Client: A phenylalanine on an exposed strand sits at the centre of this site on a DUF6194 domain-containing protein from Micromonospora. The target sequence is: MPGFDETSQLDRPGVFRLNLDLGRAEFERLFRFPPKDFEEHRDEFDFARLDTVVPHPGYALYGFGSIVMPGPQMLPEIDRLLAIAHARAVDRHERASHQAADQQC

My starting minibinder, of 83 residues, is: MEEEEEDYIEVDLPSKDGERVTITLDKKEKKITIIFDSIFLEANLPDPPEGYKILKEIVEKIFKRFFDKYKEEVELVLKLIEE

A model of the two together, with the target as the first chain:
Amino acid sequence: MPGFDETSQLDRPGVFRLNLDLGRAEFERLFRFPPKDFEEHRDEFDFARLDTVVPHPGYALYGFGSIVMPGPQMLPEIDRLLAIAHARAVDRHERASHQAADQQC
Amino acid sequence: MEEEEEDYIEVDLPSKDGERVTITLDKKEKKITIIFDSIFLEANLPDPPEGYKILKEIVEKIFKRFFDKYKEEVELVLKLIEE
Repeated sequence: MPGFDETSQLDRPGVFRLNLDLGRAEFERLFRFPPKDFEEHRDEFDFARLDTVVPHPGYALYGFGSIVMPGPQMLPEIDRLLAIAHARAVDRHERASHQAADQQC
Repeated sequence: MEEEEEDYIEVDLPSKDGERVTITLDKKEKKITIIFDSIFLEANLPDPPEGYKILKEIVEKIFKRFFDKYKEEVELVLKLIEE
């Protein structure tokens, strides 16, 4: 079973990982450094640890966080983080669609 | 044989923001992925299914935020995962 991400040990039976675009602000709020500094802090994290929000080991530079096997107590936090990721996607799409028209406002 | 692709399912769904989401299910390897610009989910499906409960809730939360109108499709995909 090839692990496209061995760092999080996703080959374990029944393991799943949720990865989310947190954006710079939420990434920095959670981890206390901006995404661009991730490599300086990589060794501070256990990316195979369960039920813990960590920077995504491969996509942290883009502001992604990662959660392996979140437990039920994490669900409210996941709902909050999903809202952030979704709002970023919507905002990005709407700004691209409206910038040509909205520059007149 | 190309007809053997029923063990691998790929579904493209539009999101509320016009982005596409791709859901893949590999029944032989028991893996599901849900991928779009801001979120991706990677799962080895459990046996027994304690992880299924949380996984299902997360999938439902994702679809509620991105695809309110696809609740039935989410439930169908999760049923296929459970066999």

How do they meet?

Consultant: The binder's fourth strand pairs with the target strand carrying that residue, Phe16, while its first helix lies against the target helix around Leu75 and Leu82. Every structure and binding outcome here is computed, with nothing measured. Each round modifies the incumbent, the best design so far.

Client: The first round puts asparagine in place of Asp17, aspartate in place of Glu19, isoleucine in place of Ala43 and lysine in place of Pro46. Asp17 touches target Val90 and His93, Ala43 target Phe16, and Pro46 target Gly14; Glu19 has no lasting contact.

Consultant: Predicted binding is improved, and all four carry forward. Binder Lys46 and Asn44 gain backbone hydrogen bonds with target Gly14, Ile43 still meets target Phe16, and Asn17 only grazes the target. Proline lacks a backbone NH, so replacing it may extend the strand pairing, though no substitution is isolated.

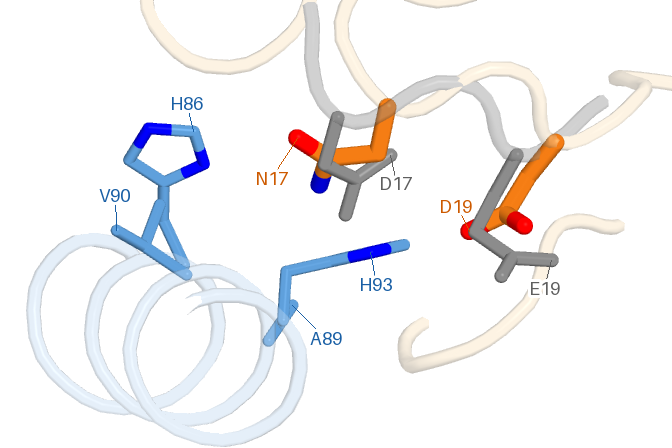
Asparagine in place of Asp17 and aspartate in place of Glu19, old side chains gray and new orange, with target His86, Ala89, Val90 and His93 in blue. The close-ups each come from a single predicted structure, whose polar contacts are dashed; the text goes by what most predictions agree on, which may be fewer bonds.

Client: What about alanine in place of Leu41, a strand residue resting against target Leu18?

Consultant: That is a poorer predicted binder, so leucine stays. Alanine still reaches target Leu18, but probably buries less of its hydrophobic surface.

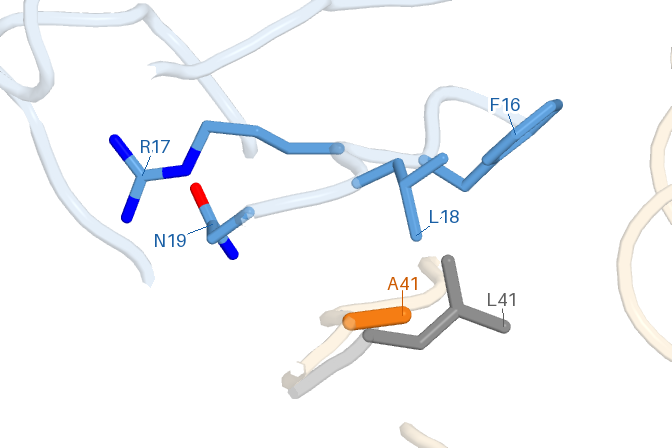
Alanine in place of Leu41, with target Phe16 through Asn19.

Client: On the same strand, Ile39 touches target Leu82. What does aspartate in place of Ile39 do?

Consultant: Computed binding goes up, making a new incumbent. Asp39 contacts target Leu20 and hydrogen-bonds to the backbone of target Asp21, while binder Phe36 settles against target Leu20 and Leu82. Binder Ser38 trades its backbone bond with target Asp21 for a bond to target Arg92. The strand's end seems to suit a polar anchor, with Phe36 covering the leucines.

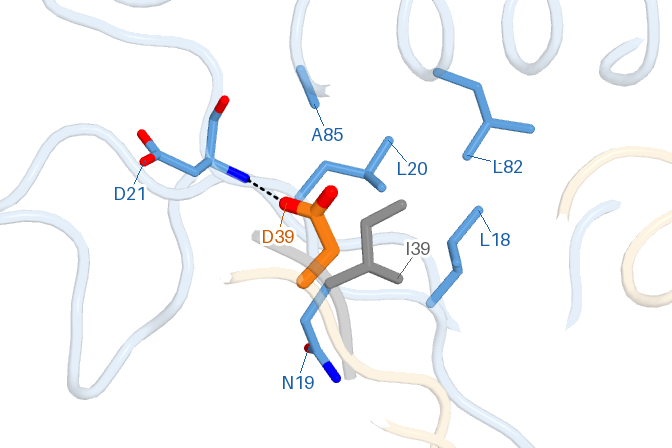
Aspartate in place of Ile39, with target Leu20, Asp21 and Leu82.

Client: And glutamine in place of Lys61? That helix lysine touches target Leu75 and forms a salt bridge with target Asp79.

Consultant: The predicted effect is positive, and glutamine is kept. It still touches target Asp79, whose salt bridge passes to binder Arg65, and binder Asp37 pairs with target Arg92. Perhaps the lysine competes with the arginine for the same acid.

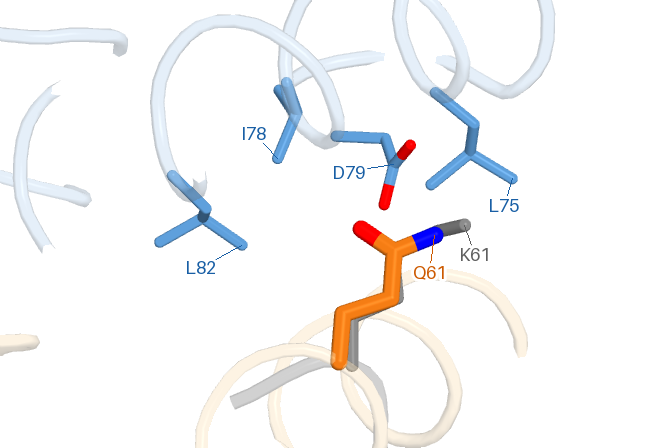
Glutamine in place of Lys61, with target Leu75, Ile78, Asp79 and Leu82.

Client: Next come tryptophan in place of Lys30, methionine in place of Lys31, lysine in place of Leu41 and tryptophan in place of Ile54. On the third strand, Lys30 grazes target Phe4, while Lys31 touches it and bonds to target Gly3. Leu41 meets target Phe16 and Leu18, and helix residue Ile54 meets target Pro72 and Leu75.

Consultant: Predicted binding is greatly reduced, and the incumbent stands. The variant cannot be placed reliably, so its contacts are unknown. A charge among hydrophobic residues at 41, or excess bulk at 54, could be responsible.

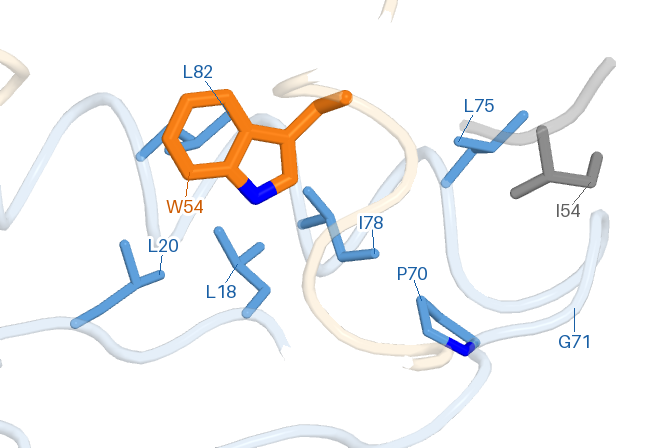
Tryptophan in place of Ile54, overlaid on the earlier design's pose, with target Pro70, Gly71, Leu75 and Ile78.

Client: How about asparagine in place of Asp37 with threonine in place of Ser38? In this loop, Asp37 touches target Ala89 and pairs with target Arg92, to which Ser38 hydrogen-bonds.

Consultant: Predicted binding is essentially unchanged, and neither is adopted. Asn37 keeps target Ala89 but loses the salt bridge, and Thr38 bonds to target Asp21 instead. These polar contacts may be roughly interchangeable.

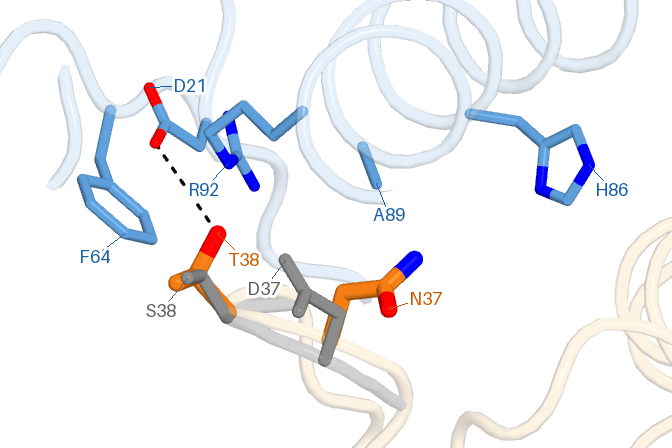
Asparagine in place of Asp37 and threonine in place of Ser38, with target Asp21, Ala89 and Arg92.

Client: What of arginine in place of Lys31 and proline in place of Asp68? Lys31 bonds to the backbone of target Gly3 and lies against target Phe4; Asp68, in a loop, has no regular target partner.

Consultant: Computed binding goes down sharply, so both are dropped. Neither new residue holds a target contact, and binder Phe36 leaves target Leu20. Losing the lysine's hold or straining the loop with proline might each contribute.

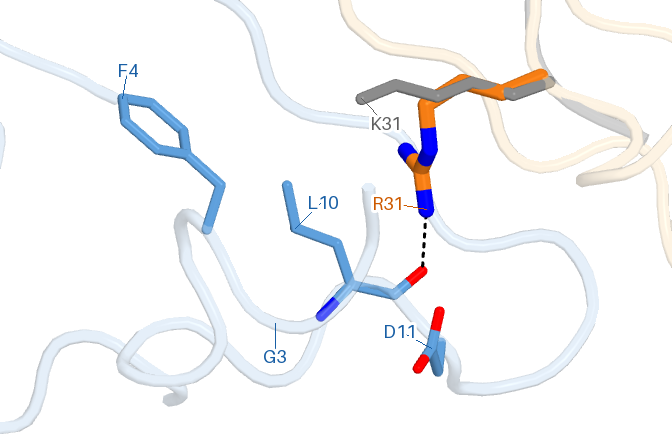
Arginine in place of Lys31, with target Gly3, Phe4, Leu10 and Asp11.

Client: Now take threonine in place of Ile54 and glutamine in place of Glu83. Ile54 touches target Pro72 and Leu75, while the terminal Glu83 has no stable contact.

Consultant: This variant is predicted to bind more tightly and becomes the incumbent. Thr54 meets target Gly71 and Leu75, Gln83 stays free, and binder Asp37 switches from target Arg92 to His86. Threonine's smaller size may suit the start of the target helix, though the two substitutions are not separated.

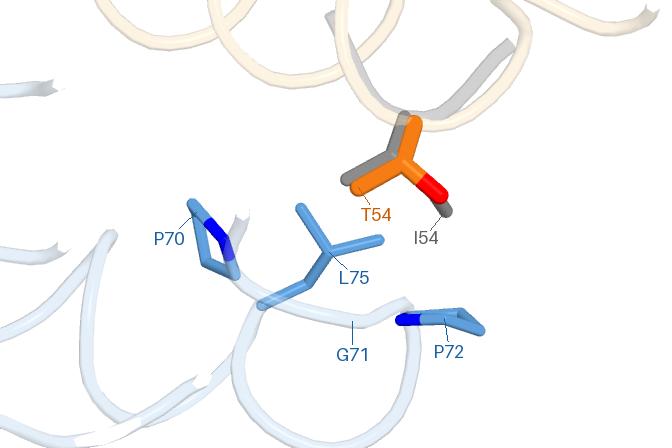
Threonine in place of Ile54, with target Pro70, Gly71, Pro72 and Leu75.

Client: And serine in place of Thr54, which sits against target Gly71 and Leu75?

Consultant: The predicted effect is strongly negative, so threonine remains. Ser54 makes no lasting contact, and binder Ile58 loses target Phe16 and Pro70. Threonine's methyl group probably helps seat the helix.

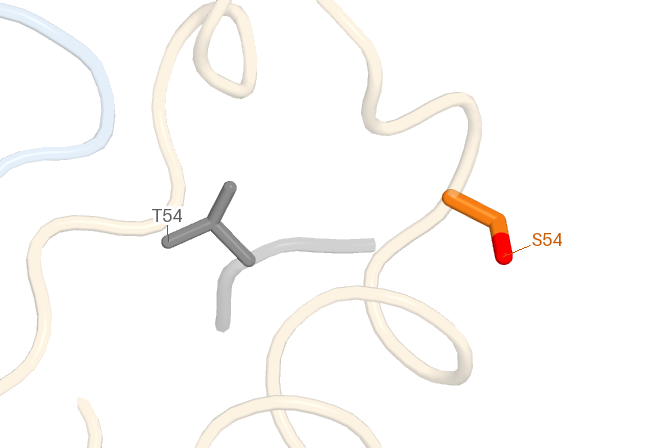
Serine in place of Thr54, with the old binder overlaid on the new pose and no target residue near enough to draw.

Client: Another round combines lysine in place of Glu29, alanine in place of Asp37, phenylalanine in place of Leu41 and phenylalanine in place of Asn44. Glu29 touches target Gly3, Asp37 target His86 and Ala89, and Leu41 target Leu18. Strand residue Asn44 hydrogen-bonds to the backbone of target Leu10, Asp11 and Arg12.

Consultant: It is a far poorer predicted binder and is discarded. No dependable binding arrangement emerges. A phenyl ring cannot make asparagine's hydrogen bonds, which is a plausible cause, but the other substitutions may share the blame.

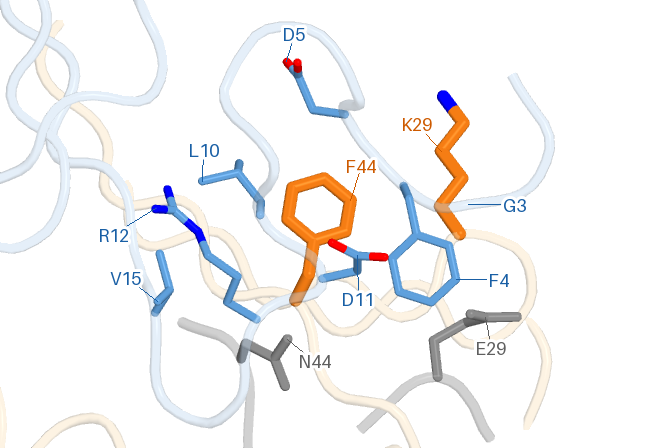
Phenylalanine in place of Asn44 and lysine in place of Glu29, with target Gly3, Phe4, Leu10, Asp11 and Arg12.

Client: What about arginine in place of Lys31 alongside glutamate in place of Asp47? Lys31 holds target Gly3 and Phe4, and loop residue Asp47 brushes target Pro13 and Gly14.

Consultant: The pair is predicted to bind much more weakly, and neither is kept. Arg31 forms a salt bridge with target Asp5 and Glu47 touches target Pro13, but binder Asn44 loses its backbone bond with target Gly14. Both arginine variants give up the lysine's contacts, which casts suspicion on that substitution, although it is not tested alone.

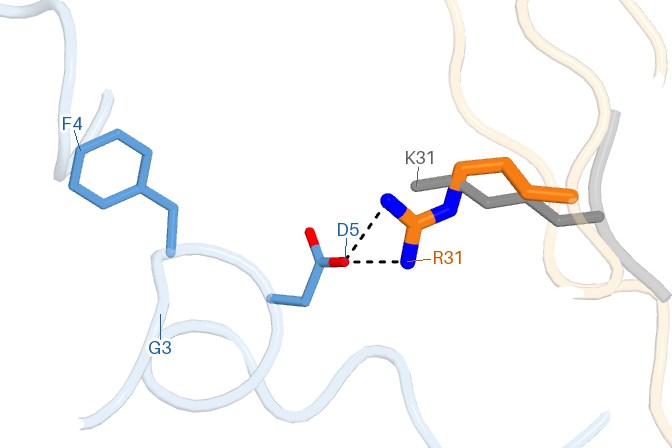
Arginine in place of Lys31, with target Gly3, Phe4 and Asp5.

Client: On the binder helix, Ile58 nestles among target Phe16, Pro70, Leu75 and Ile78. How does tyrosine in place of Ile58 fare?

Consultant: Computed binding goes down steeply, and isoleucine stays. Tyr58 bonds to the backbone of target Gly14, while binder Ile62 and Phe66 move onto target Phe16. The large, polar-tipped ring likely fits the hydrophobic pocket badly and displaces the helix.

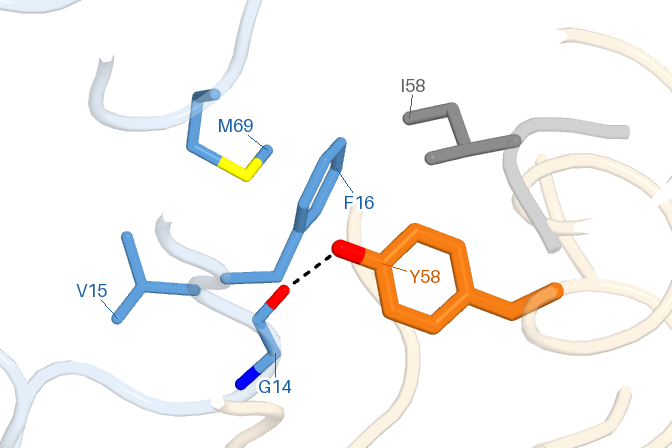
Tyrosine in place of Ile58, the old binder overlaid on the new pose, with target Gly14, Val15, Phe16 and Met69.

Client: And methionine in place of Phe40, the strand residue lying against target Asn19, Tyr59 and Phe64?

Consultant: Predicted binding is reduced, so phenylalanine is retained. Met40 keeps the backbone pairing with target Asn19 but loses the side-chain packing. A flat ring probably suits those aromatic neighbours better than a flexible chain.

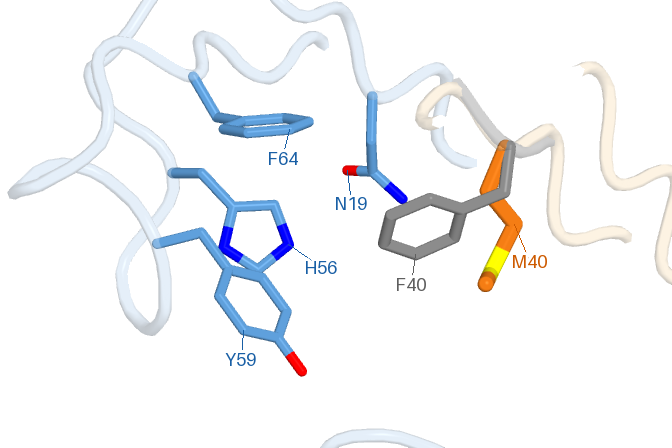
Methionine in place of Phe40, with target Asn19, His56, Tyr59 and Phe64.

Client: What happens with glutamine in place of Asn44? Besides bonding to the target loop from Leu10 to Arg12, Asn44 touches target Phe4 and pairs with target Gly14 and Val15.

Consultant: There is a large negative predicted effect, and the incumbent holds. The binder no longer finds a reliable position. Glutamine offers the same amide one carbon farther out, so exact reach appears to matter.

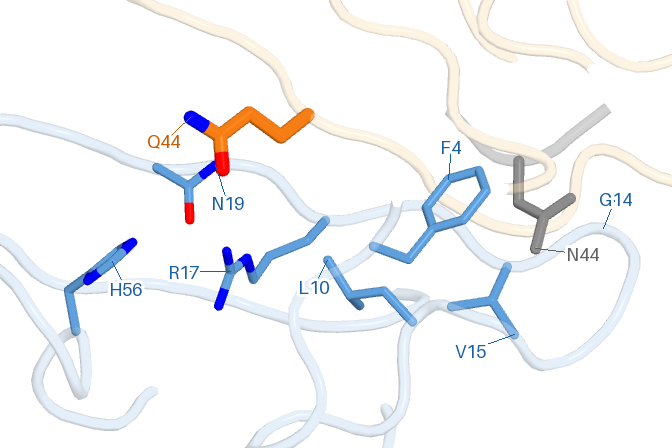
Glutamine in place of Asn44, overlaid on the earlier design's pose, with target Phe4, Leu10, Gly14 and Val15.

Client: How about isoleucine in place of Leu55, a helix residue touching target Phe16?

Consultant: That makes a much poorer predicted binder, so leucine stays. Ile55 still touches target Phe16, though binder Ile58 loses target Pro70 and binder Lys64 its salt bridge with target Asp79. Branching nearer the backbone may shift the helix, but the contacts hardly explain so large a drop.

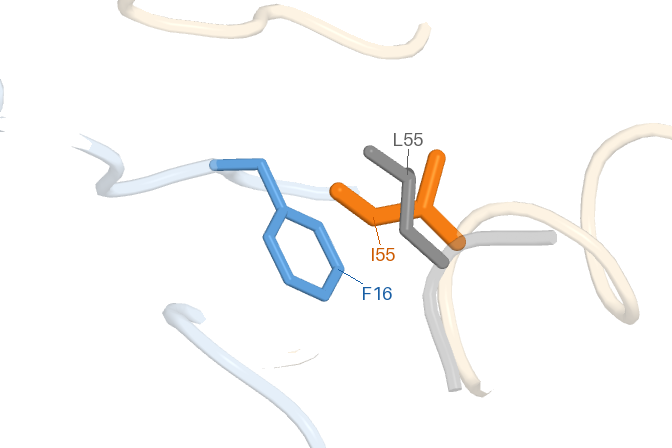
Isoleucine in place of Leu55, with target Phe16.

Client: And asparagine in place of Asp37 by itself? The aspartate now bonds to target His86 and touches target Ala89.

Consultant: Predicted binding is about the same, leaving the incumbent in place. Asn37 keeps only target Ala89, suggesting that the hydrogen bond adds little.

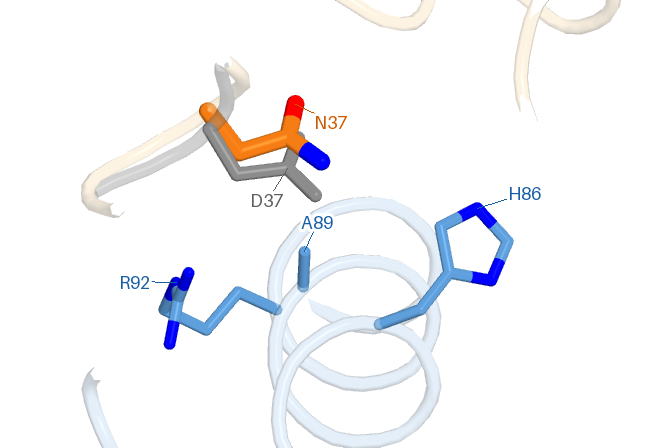
Asparagine in place of Asp37, with target His86, Ala89 and Arg92.

Client: Which design comes out best?

Consultant: The incumbent from the eighth round, predicted to bind far more tightly than the start, with a confidently modelled interface. It carries Asn17, Asp19, Asp39, Ile43, Lys46, Thr54, Gln61 and Gln83, and its sequence is: MEEEEEDYIEVDLPSKNGDRVTITLDKKEKKITIIFDSDFLEINLKDPPEGYKTLKEIVEQIFKRFFDKYKEEVELVLKLIEQ

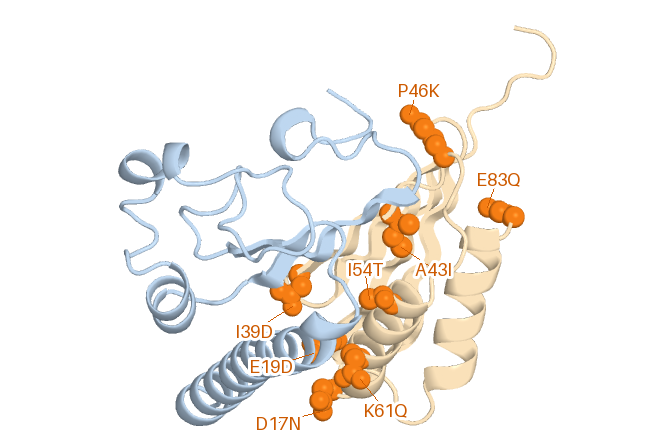
The whole final complex, target pale blue and binder pale orange, with side chains that differ from the start as orange spheres.

Client: So what does this target want from a binder?

Consultant: The predictions favor a strand paired along target Gly14 to Asp21. On it, the binder does best with aspartate at 39, an aromatic ring at 40, leucine at 41 and asparagine at 44 to reach the target's loop backbone, probably helped by a free backbone NH at 46. Binder Glu42 pairs with target Arg17, though it is never varied.

On the binder helix, they favor closely fitted side chains against the patch around target Phe16 and Leu75: threonine at 54, leucine at 55 and isoleucine at 58. Neutral glutamine suits 61, leaving target Asp79 to binder Lys64 and Arg65. Elsewhere, lysine looks safest at 31, while 37 accepts aspartate or asparagine. The predictions argue against shrinking 41 or Thr54, removing the ring at 40, lengthening 44, branching 55 near the backbone or putting a bulky polar ring at 58.